Side-chain changes in a minibinder against a Xanthomonadaceae host attachment protein

The site on this host attachment protein from Xanthomonadaceae posed a mixed chemical problem. A strand offered backbone groups for hydrogen bonding, an adjoining loop mixed charged residues with prolines and hydrophobic side chains, and several arginines lay nearby. A binder had to satisfy the polar groups it covered while also fitting against nonpolar surface.

The target sequence: MRRIPRGTWVLVADGASARLFTNIGGENGQVVLHQEAAIALDPKEGEMPAILPPEVNAKEAEEAGFAREMARRLNEHALHSRFQHLVLAADPQTLGQMRPLLHEEVRSRLLVEVPKNYTNLRREQIEQALAPDF

The starting design, a minibinder of 83 residues: SEEDARELAEEVLSVFREAGLMMPESGVESFVREVFRRVFGDVDEEELEELIKLMKEAYQDVSPNNFLRILGKALLKIKRRRQ

The predicted pose of the binder on its target:
Amino acid sequence: MRRIPRGTWVLVADGASARLFTNIGGENGQVVLHQEAAIALDPKEGEMPAILPPEVNAKEAEEAGFAREMARRLNEHALHSRFQHLVLAADPQTLGQMRPLLHEEVRSRLLVEVPKNYTNLRREQIEQALAPDF
Amino acid sequence: SEEDARELAEEVLSVFREAGLMMPESGVESFVREVFRRVFGDVDEEELEELIKLMKEAYQDVSPNNFLRILGKALLKIKRRRQ
């Protein structure tokens, strides 16, 4: 894993939810995440997701809509210069749905795509997964 | 009961939907306060402060679904103590 600069945005997502962090770690490659926001896809009327366990099973069309919304939000933030570096960690299907929708300003800031669903990990586990290779 | 747990989960989700299915860190306290008010009708500040402290810690560490689940369980515990 390439070193992640301080201030980097880390978006962790799947087809049903997303967690946005900033790296507040030191310049020597330490990753310390602070969660800034979370969003989740609305479960359908009459369907309650299992509060346990972790992932909401959404239909493919709803997941595509969620991926589109995440891309839209990233695009807006990049165009307003709200972040300079991005790590995008999501399952391969979500990444594939988002990638063609990302504005050039997001792509130019993207350090790495991680094809893994980290949404149900505790913060410390995500930090460990993003630690630089040494 | 399971019916009480389901009703509490629906209330938590209702408030979450009204927040736009998004919760910035700065919104955690107000979210918890609103759910508490809807479930209990009144606000016991001591109980609410304890709940807010719990939920701020959970917010940083767990997924959104687990955050909502933890809140629902804490509310159910409070409801049972009041009965």

All structures and outcomes described here were computed, and none came from an assay.

In the starting model, the backbone of binder L21, M23 and E25 hydrogen-bonded to that of target A40, A38 and E36, respectively. The binder's first helix lay against target A40, D42 and M48, its third met target Q35, A37, R122 and R123, and its fourth reached target R19, A38, I51 and L52. Each trial was made from, and compared with, the best design so far, called the parent. Mutations always refer to the binder.

Trial 1. R17H, in the first helix, performed on a par with the parent in silico and was not kept. The arginine had packed against target D42 and formed a salt bridge with it. Histidine preserved the packing and offered a hydrogen bond instead, while binder P64 picked up a contact with target A40. The salt bridge itself therefore appeared replaceable.

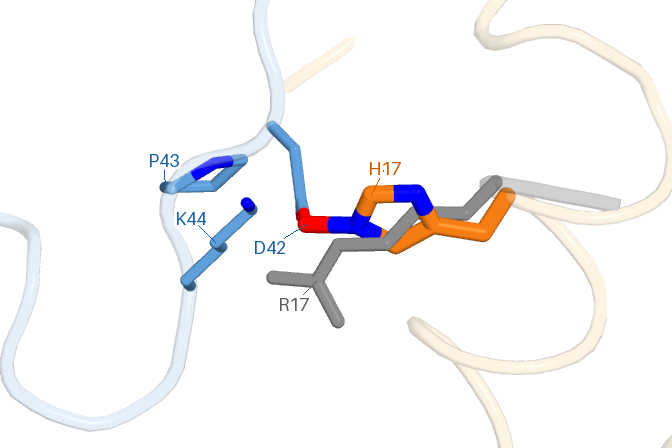
R17H beside target D42, P43 and K44, with the old side chain in gray, the new one in orange and target residues in blue. These views use one predicted model apiece and draw its polar contacts as dashes; some don't hold up in repeat predictions, and the text doesn't count them.

Trial 2. R17Q underperformed the parent in silico. Glutamine also exchanged the salt bridge for a hydrogen bond and stayed against target D42, but binder Y59 lost its hydrogen bond to the backbone of target A37. The local contacts did not explain why glutamine fared worse than histidine. One possibility is that histidine can take up a positive charge beside a carboxylate, which glutamine cannot.

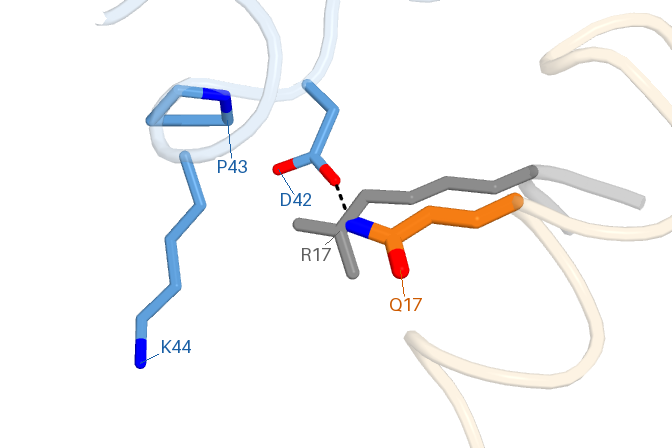
R17Q with target D42, P43 and K44.

Trial 3. L13I and L21V, made together, underperformed in silico. In the first helix, residue 13 moved from target M48 to K44. In the following loop, valine kept the backbone hydrogen bond to target A40 but rested on I39 instead of D42. The binder shifted, with its Y59 gaining contacts to target A37 and A38 and its P64 leaving target A38. Both new side chains branch close to the backbone, which may have disturbed the fit, but their effects could not be separated.

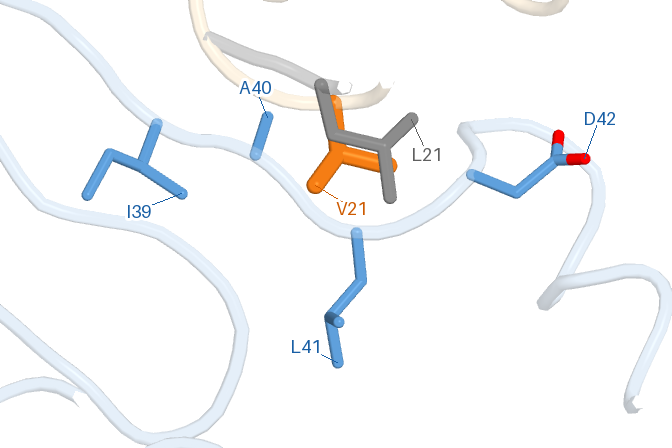
L21V alongside target I39, A40, L41 and D42.

Trial 4. With Y59H, in the third helix, the design underperformed by a wide margin in silico. Tyrosine had lain against target Q35, bonded to it through the backbone, and made a further hydrogen bond to the backbone of target A37. The histidine variant could not be placed reliably on the target. Its smaller, more polar ring was probably a poor substitute in the space beside the strand.

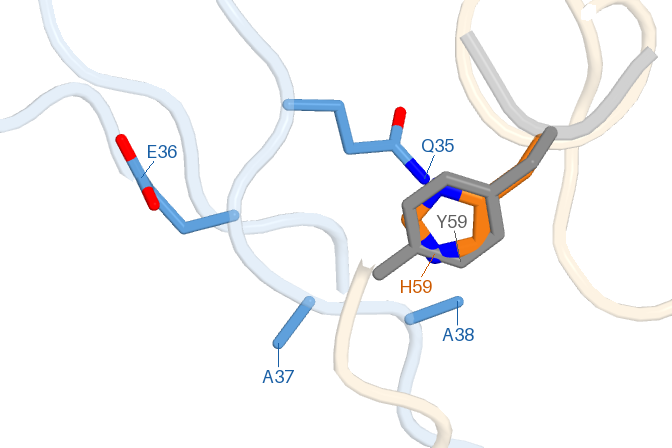
Y59H and the target strand from Q35 to A38.

Trial 5. L13S left the predicted performance about where it was, and the parent stayed. Leucine had packed against target M48, whereas serine only grazed target D42. Giving up a hydrophobic contact at no evident cost suggested that the packing on target M48 contributed little in this parent.

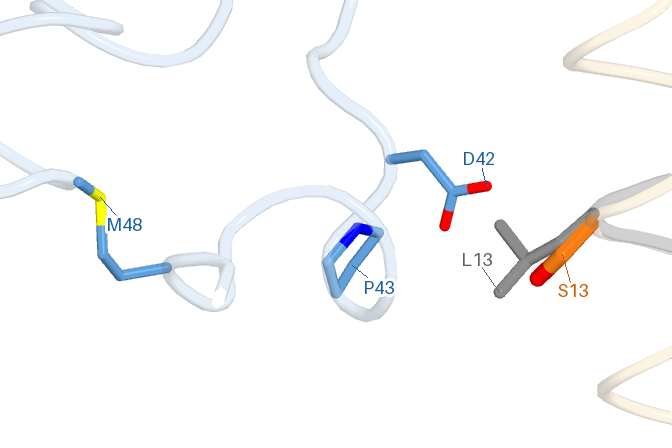
L13S near target D42, P43 and M48.

Trial 6. Y59M heavily underperformed the parent in silico. No dependable model of the complex emerged, so the fate of the contacts with target Q35 and A37 could not be read. Methionine is hydrophobic but flexible and has no flat face, which suggested that nonpolar character alone was not enough here.

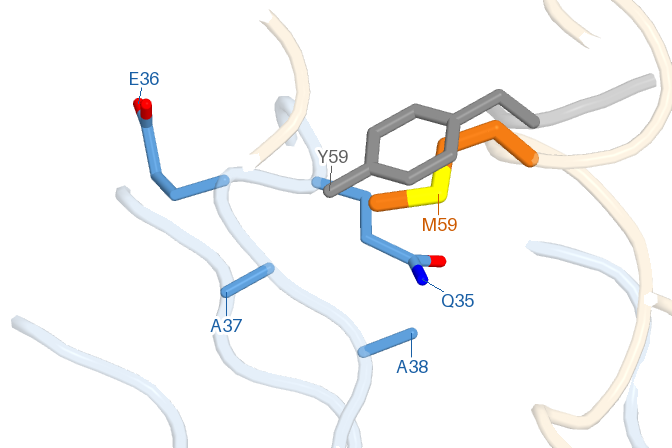
Y59M with target Q35, E36, A37 and A38.

Trial 7. The pair R17Y and Q60Y underperformed severely in silico. In the parent, R17 formed the salt bridge to target D42, while Q60, in the third helix, packed against target Q35 and hydrogen-bonded to its backbone and to target R123. The variant had no trustworthy bound position. Bulky rings may have disrupted either polar site, and neither mutation could be blamed alone.

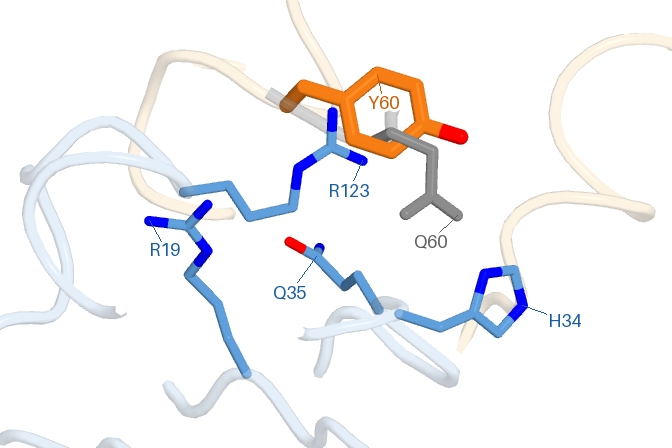
Q60Y among target R19, H34, Q35 and R123.

Trial 8. R69K, in the fourth helix, roughly matched the parent in silico and was not carried forward. Arginine had rested on target I51 and L52, while lysine kept the positive charge but made no lasting contact. The arginine's packing on this hydrophobic patch seemed to add little.

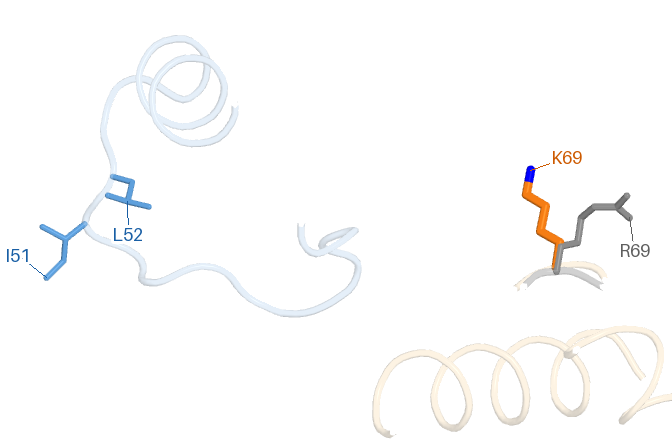
R69K beside target I51 and L52.

Trial 9. M23D, in the binder's short strand, greatly underperformed in silico. Methionine's contact had been a main-chain hydrogen bond with target A38, which aspartate could in principle also make, yet the variant could not be positioned with any certainty. Aspartate is a poor strand former and its charge is costly to shield from water, so either property could have undermined the pairing.

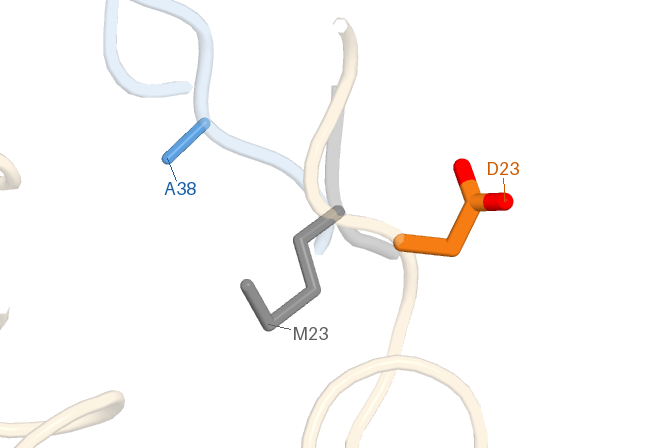
M23D next to target A38.

Trial 10. The R69P variant underperformed the parent in silico. The packing on target I51 and L52 disappeared, as did the backbone hydrogen bond between binder D61 and target R123. Lysine had shed the same packing without penalty, so the likelier cause was proline itself, which lacks an amide hydrogen and tends to distort a helix.

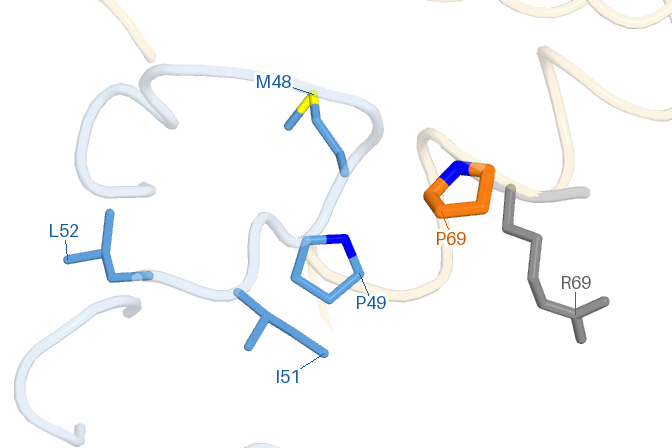
R69P with target M48, P49, I51 and L52.

Trial 11. L8I outperformed the parent in silico, and this variant became the new parent. Neither leucine nor isoleucine at this first-helix position made a persistent contact with the target, so the interface did not explain the gain. A change in the binder's internal packing was possible but remained conjecture.

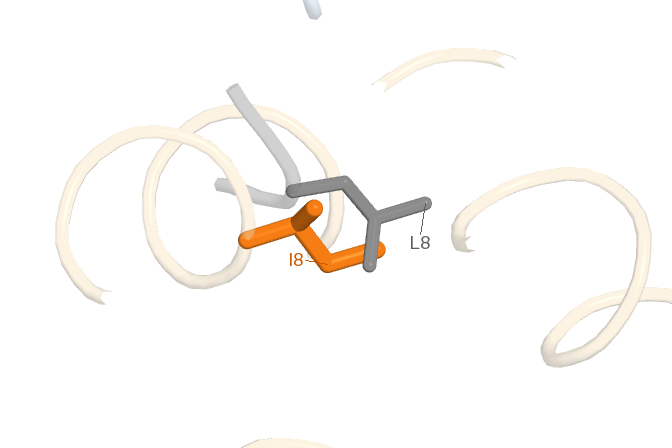
L8I, with no target residue close enough to be drawn.

Trial 12. Combining L13R with Y59I gave a design that underperformed the new parent by a large margin in silico. L13, which in this parent lay on target P43, became an arginine that merely brushed D42. Isoleucine at 59 kept the backbone hydrogen bond to target Q35 but lost the packing there and the bond to A37. Binder R17 and E25 also lost hydrogen bonds to target P43 and H34, although E25 moved clear of the like-charged target E36 and binder P64 gained target I39. The earlier single mutations made position 59 the stronger suspect, without clearing the arginine.

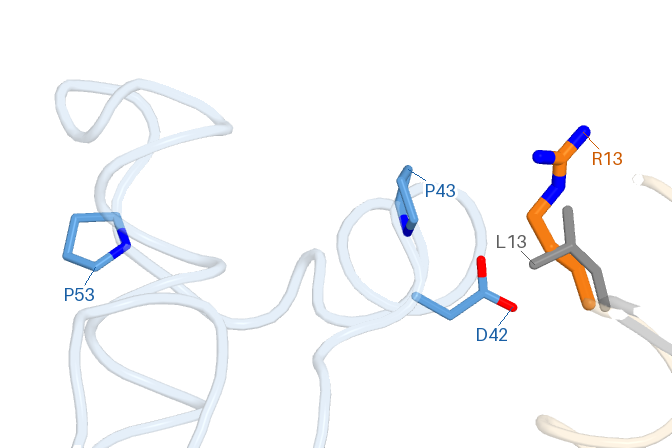
L13R near target D42, P43 and P53.

Trial 13. Y59F came out level with the parent in silico, and tyrosine was retained. Phenylalanine kept the backbone hydrogen bond to target Q35 and packed along Q35, E36 and A37, but made no hydrogen bond to A37. Set beside histidine, methionine and isoleucine, this suggested that the large, flat, mostly nonpolar ring mattered and that the hydroxyl was dispensable.

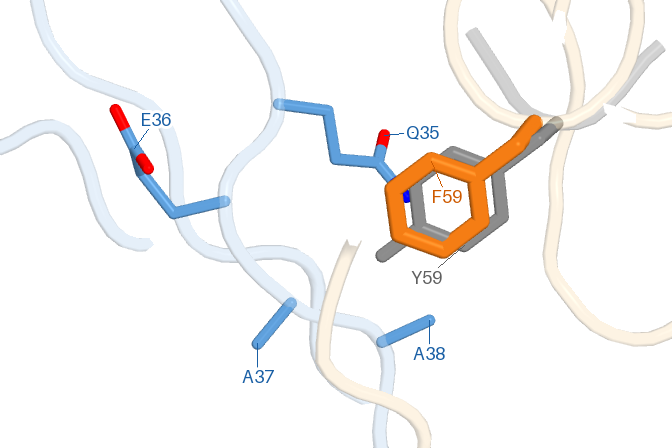
Y59F alongside target Q35 through A38.

Trial 14. M23R underperformed the parent sharply in silico. The main-chain bond with target A38 survived, but the binder moved: its R17 lost a hydrogen bond to the backbone of target P43, its L21 came off target D42, and its E25 no longer packed against target H34. With both charges now faring badly at position 23, methionine's likely role was nonpolar packing that held the binder's strand in place.

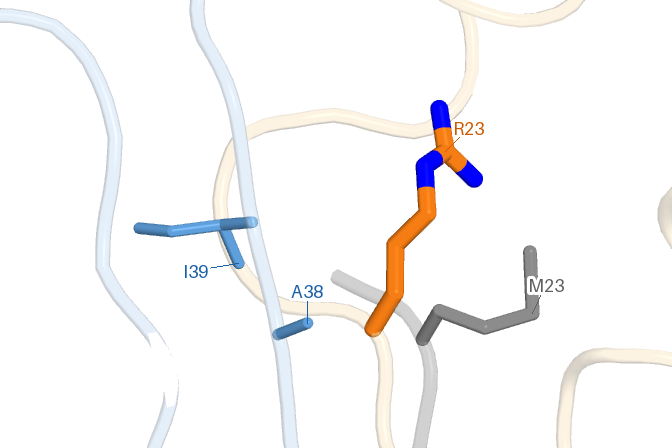
M23R with target A38 and I39.

Trial 15. E10R and N65L together outperformed the parent in silico, and both were carried forward. Position 10, in the first helix, had no stable target contact in either this parent or the variant. In the fourth helix, asparagine had only skimmed target A40 and E55, whereas leucine settled against P43, E55 and V56. A hydrophobic side chain suits proline, valine and the aliphatic part of glutamate, so N65L was the more obvious explanation. It was not tested alone, however, and the charge reversal at 10 may also have contributed.

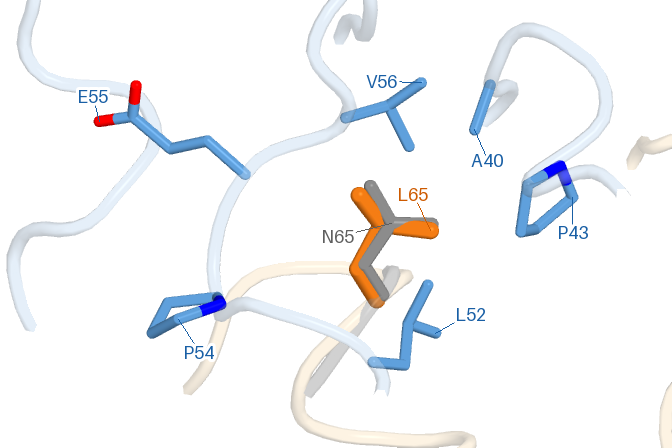
N65L among target A40, P43, P54, E55 and V56.

Trial 16. R69K, tried on this newer parent, made no appreciable difference in silico and was set aside. Here the arginine lay against target P53, and lysine again found no regular partner. The result supported the view that the arginine's contacts with the loop were incidental.

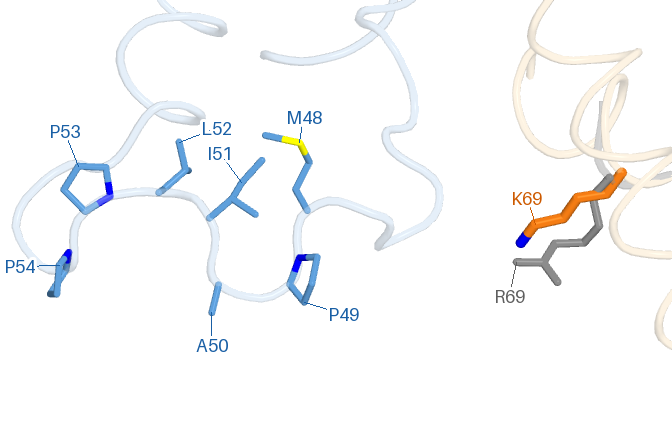
R69K and the target loop from M48 to P54.

Trial 17. P24T, in the binder's strand, performed much like the parent in silico, so proline stayed. Both residues made only glancing contact with target E36 and A37. Elsewhere, binder Q60, D61 and K73 gained packing on target R123, R122 and I51, respectively, while D61 lost its backbone bond to target R123. These changes either offset one another or mattered little.

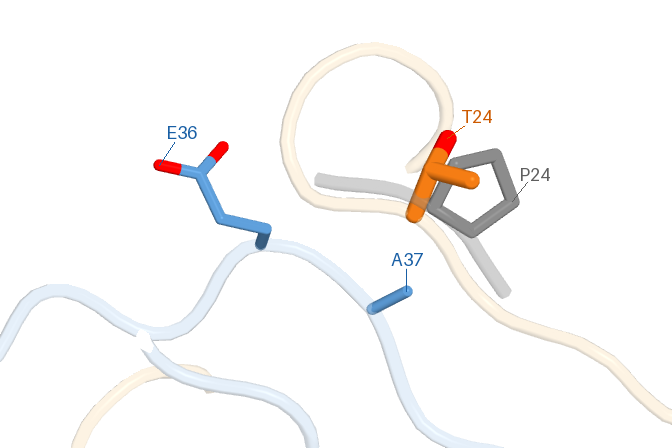
P24T beside target E36 and A37.

Trial 18. M22I was essentially neutral in silico and was not adopted. Methionine and isoleucine both packed against target I39. This strand position apparently accepted either a flexible or a branched hydrophobic side chain against its nonpolar neighbor.

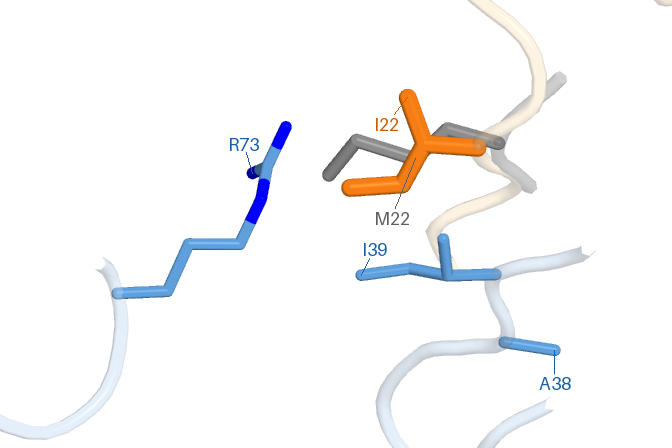
M22I with target A38, I39 and R73.

Trial 19. G72Q, in the fourth helix, outperformed the parent in silico and was kept. Glycine had made no sustained contact with the target. Glutamine reached the target loop, hydrogen-bonding to the backbone of A50 and L52 and packing against I51 and L52. Binder A9 and V12 also closed on target L52, and binder L65 gained target A40. Glutamine probably suited this spot because its amide could satisfy exposed backbone groups while its methylenes lay against hydrophobic side chains. Replacing glycine may also have steadied the helix.

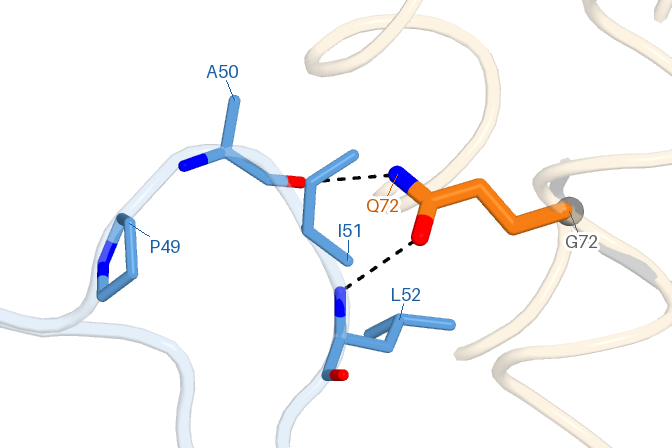
G72Q alongside target P49, A50, I51 and L52.

The best design overall was that of trial 19, which carried L8I, E10R, N65L and G72Q and far outperformed the starting design in silico.

Its sequence: SEEDAREIAREVLSVFREAGLMMPESGVESFVREVFRRVFGDVDEEELEELIKLMKEAYQDVSPLNFLRILQKALLKIKRRRQ

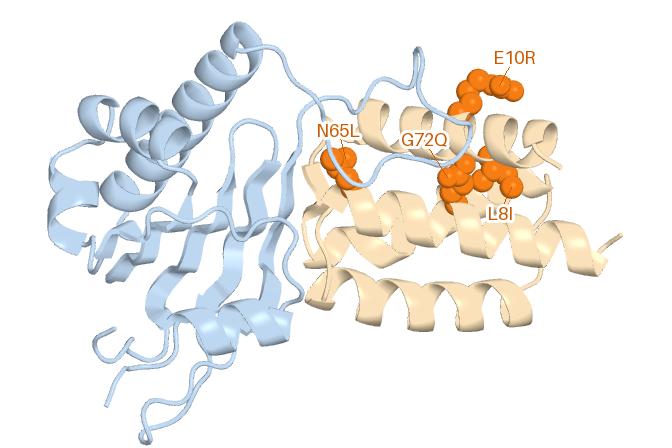
The final complex, with the target in pale blue, the binder in pale orange and the side chains that differ from the start as orange spheres.

Taken together, the predictions favored a binder whose residues 21, 23 and 25 paired their backbone with target A40, A38 and E36. Around that pairing they favored methionine over a charged residue at binder position 23, a hydrophobic side chain at 22 against target I39, and tyrosine or phenylalanine at 59 against target Q35. Arginine or histidine served at binder position 17, opposite target D42. Binder Q60 and D61 supplied polar and acidic partners for the target's R122 and R123 region, although neither was varied alone.

Along the target loop from A50 to V56, the preferred design placed leucine at binder position 65 and glutamine at 72, combining nonpolar packing with hydrogen bonds to the loop's backbone. The leucine's benefit was seen only together with R10, and isoleucine at 8 was preferred for no reason visible at the interface. Binder positions 13, 24 and 69 tolerated serine, threonine and lysine, respectively, in the parents where these were tried. The predictions argued against charge at 23, histidine or a non-aromatic side chain at 59, glutamine at 17 and proline within the helix at 69, and against the pairs L13I with L21V and R17Y with Q60Y.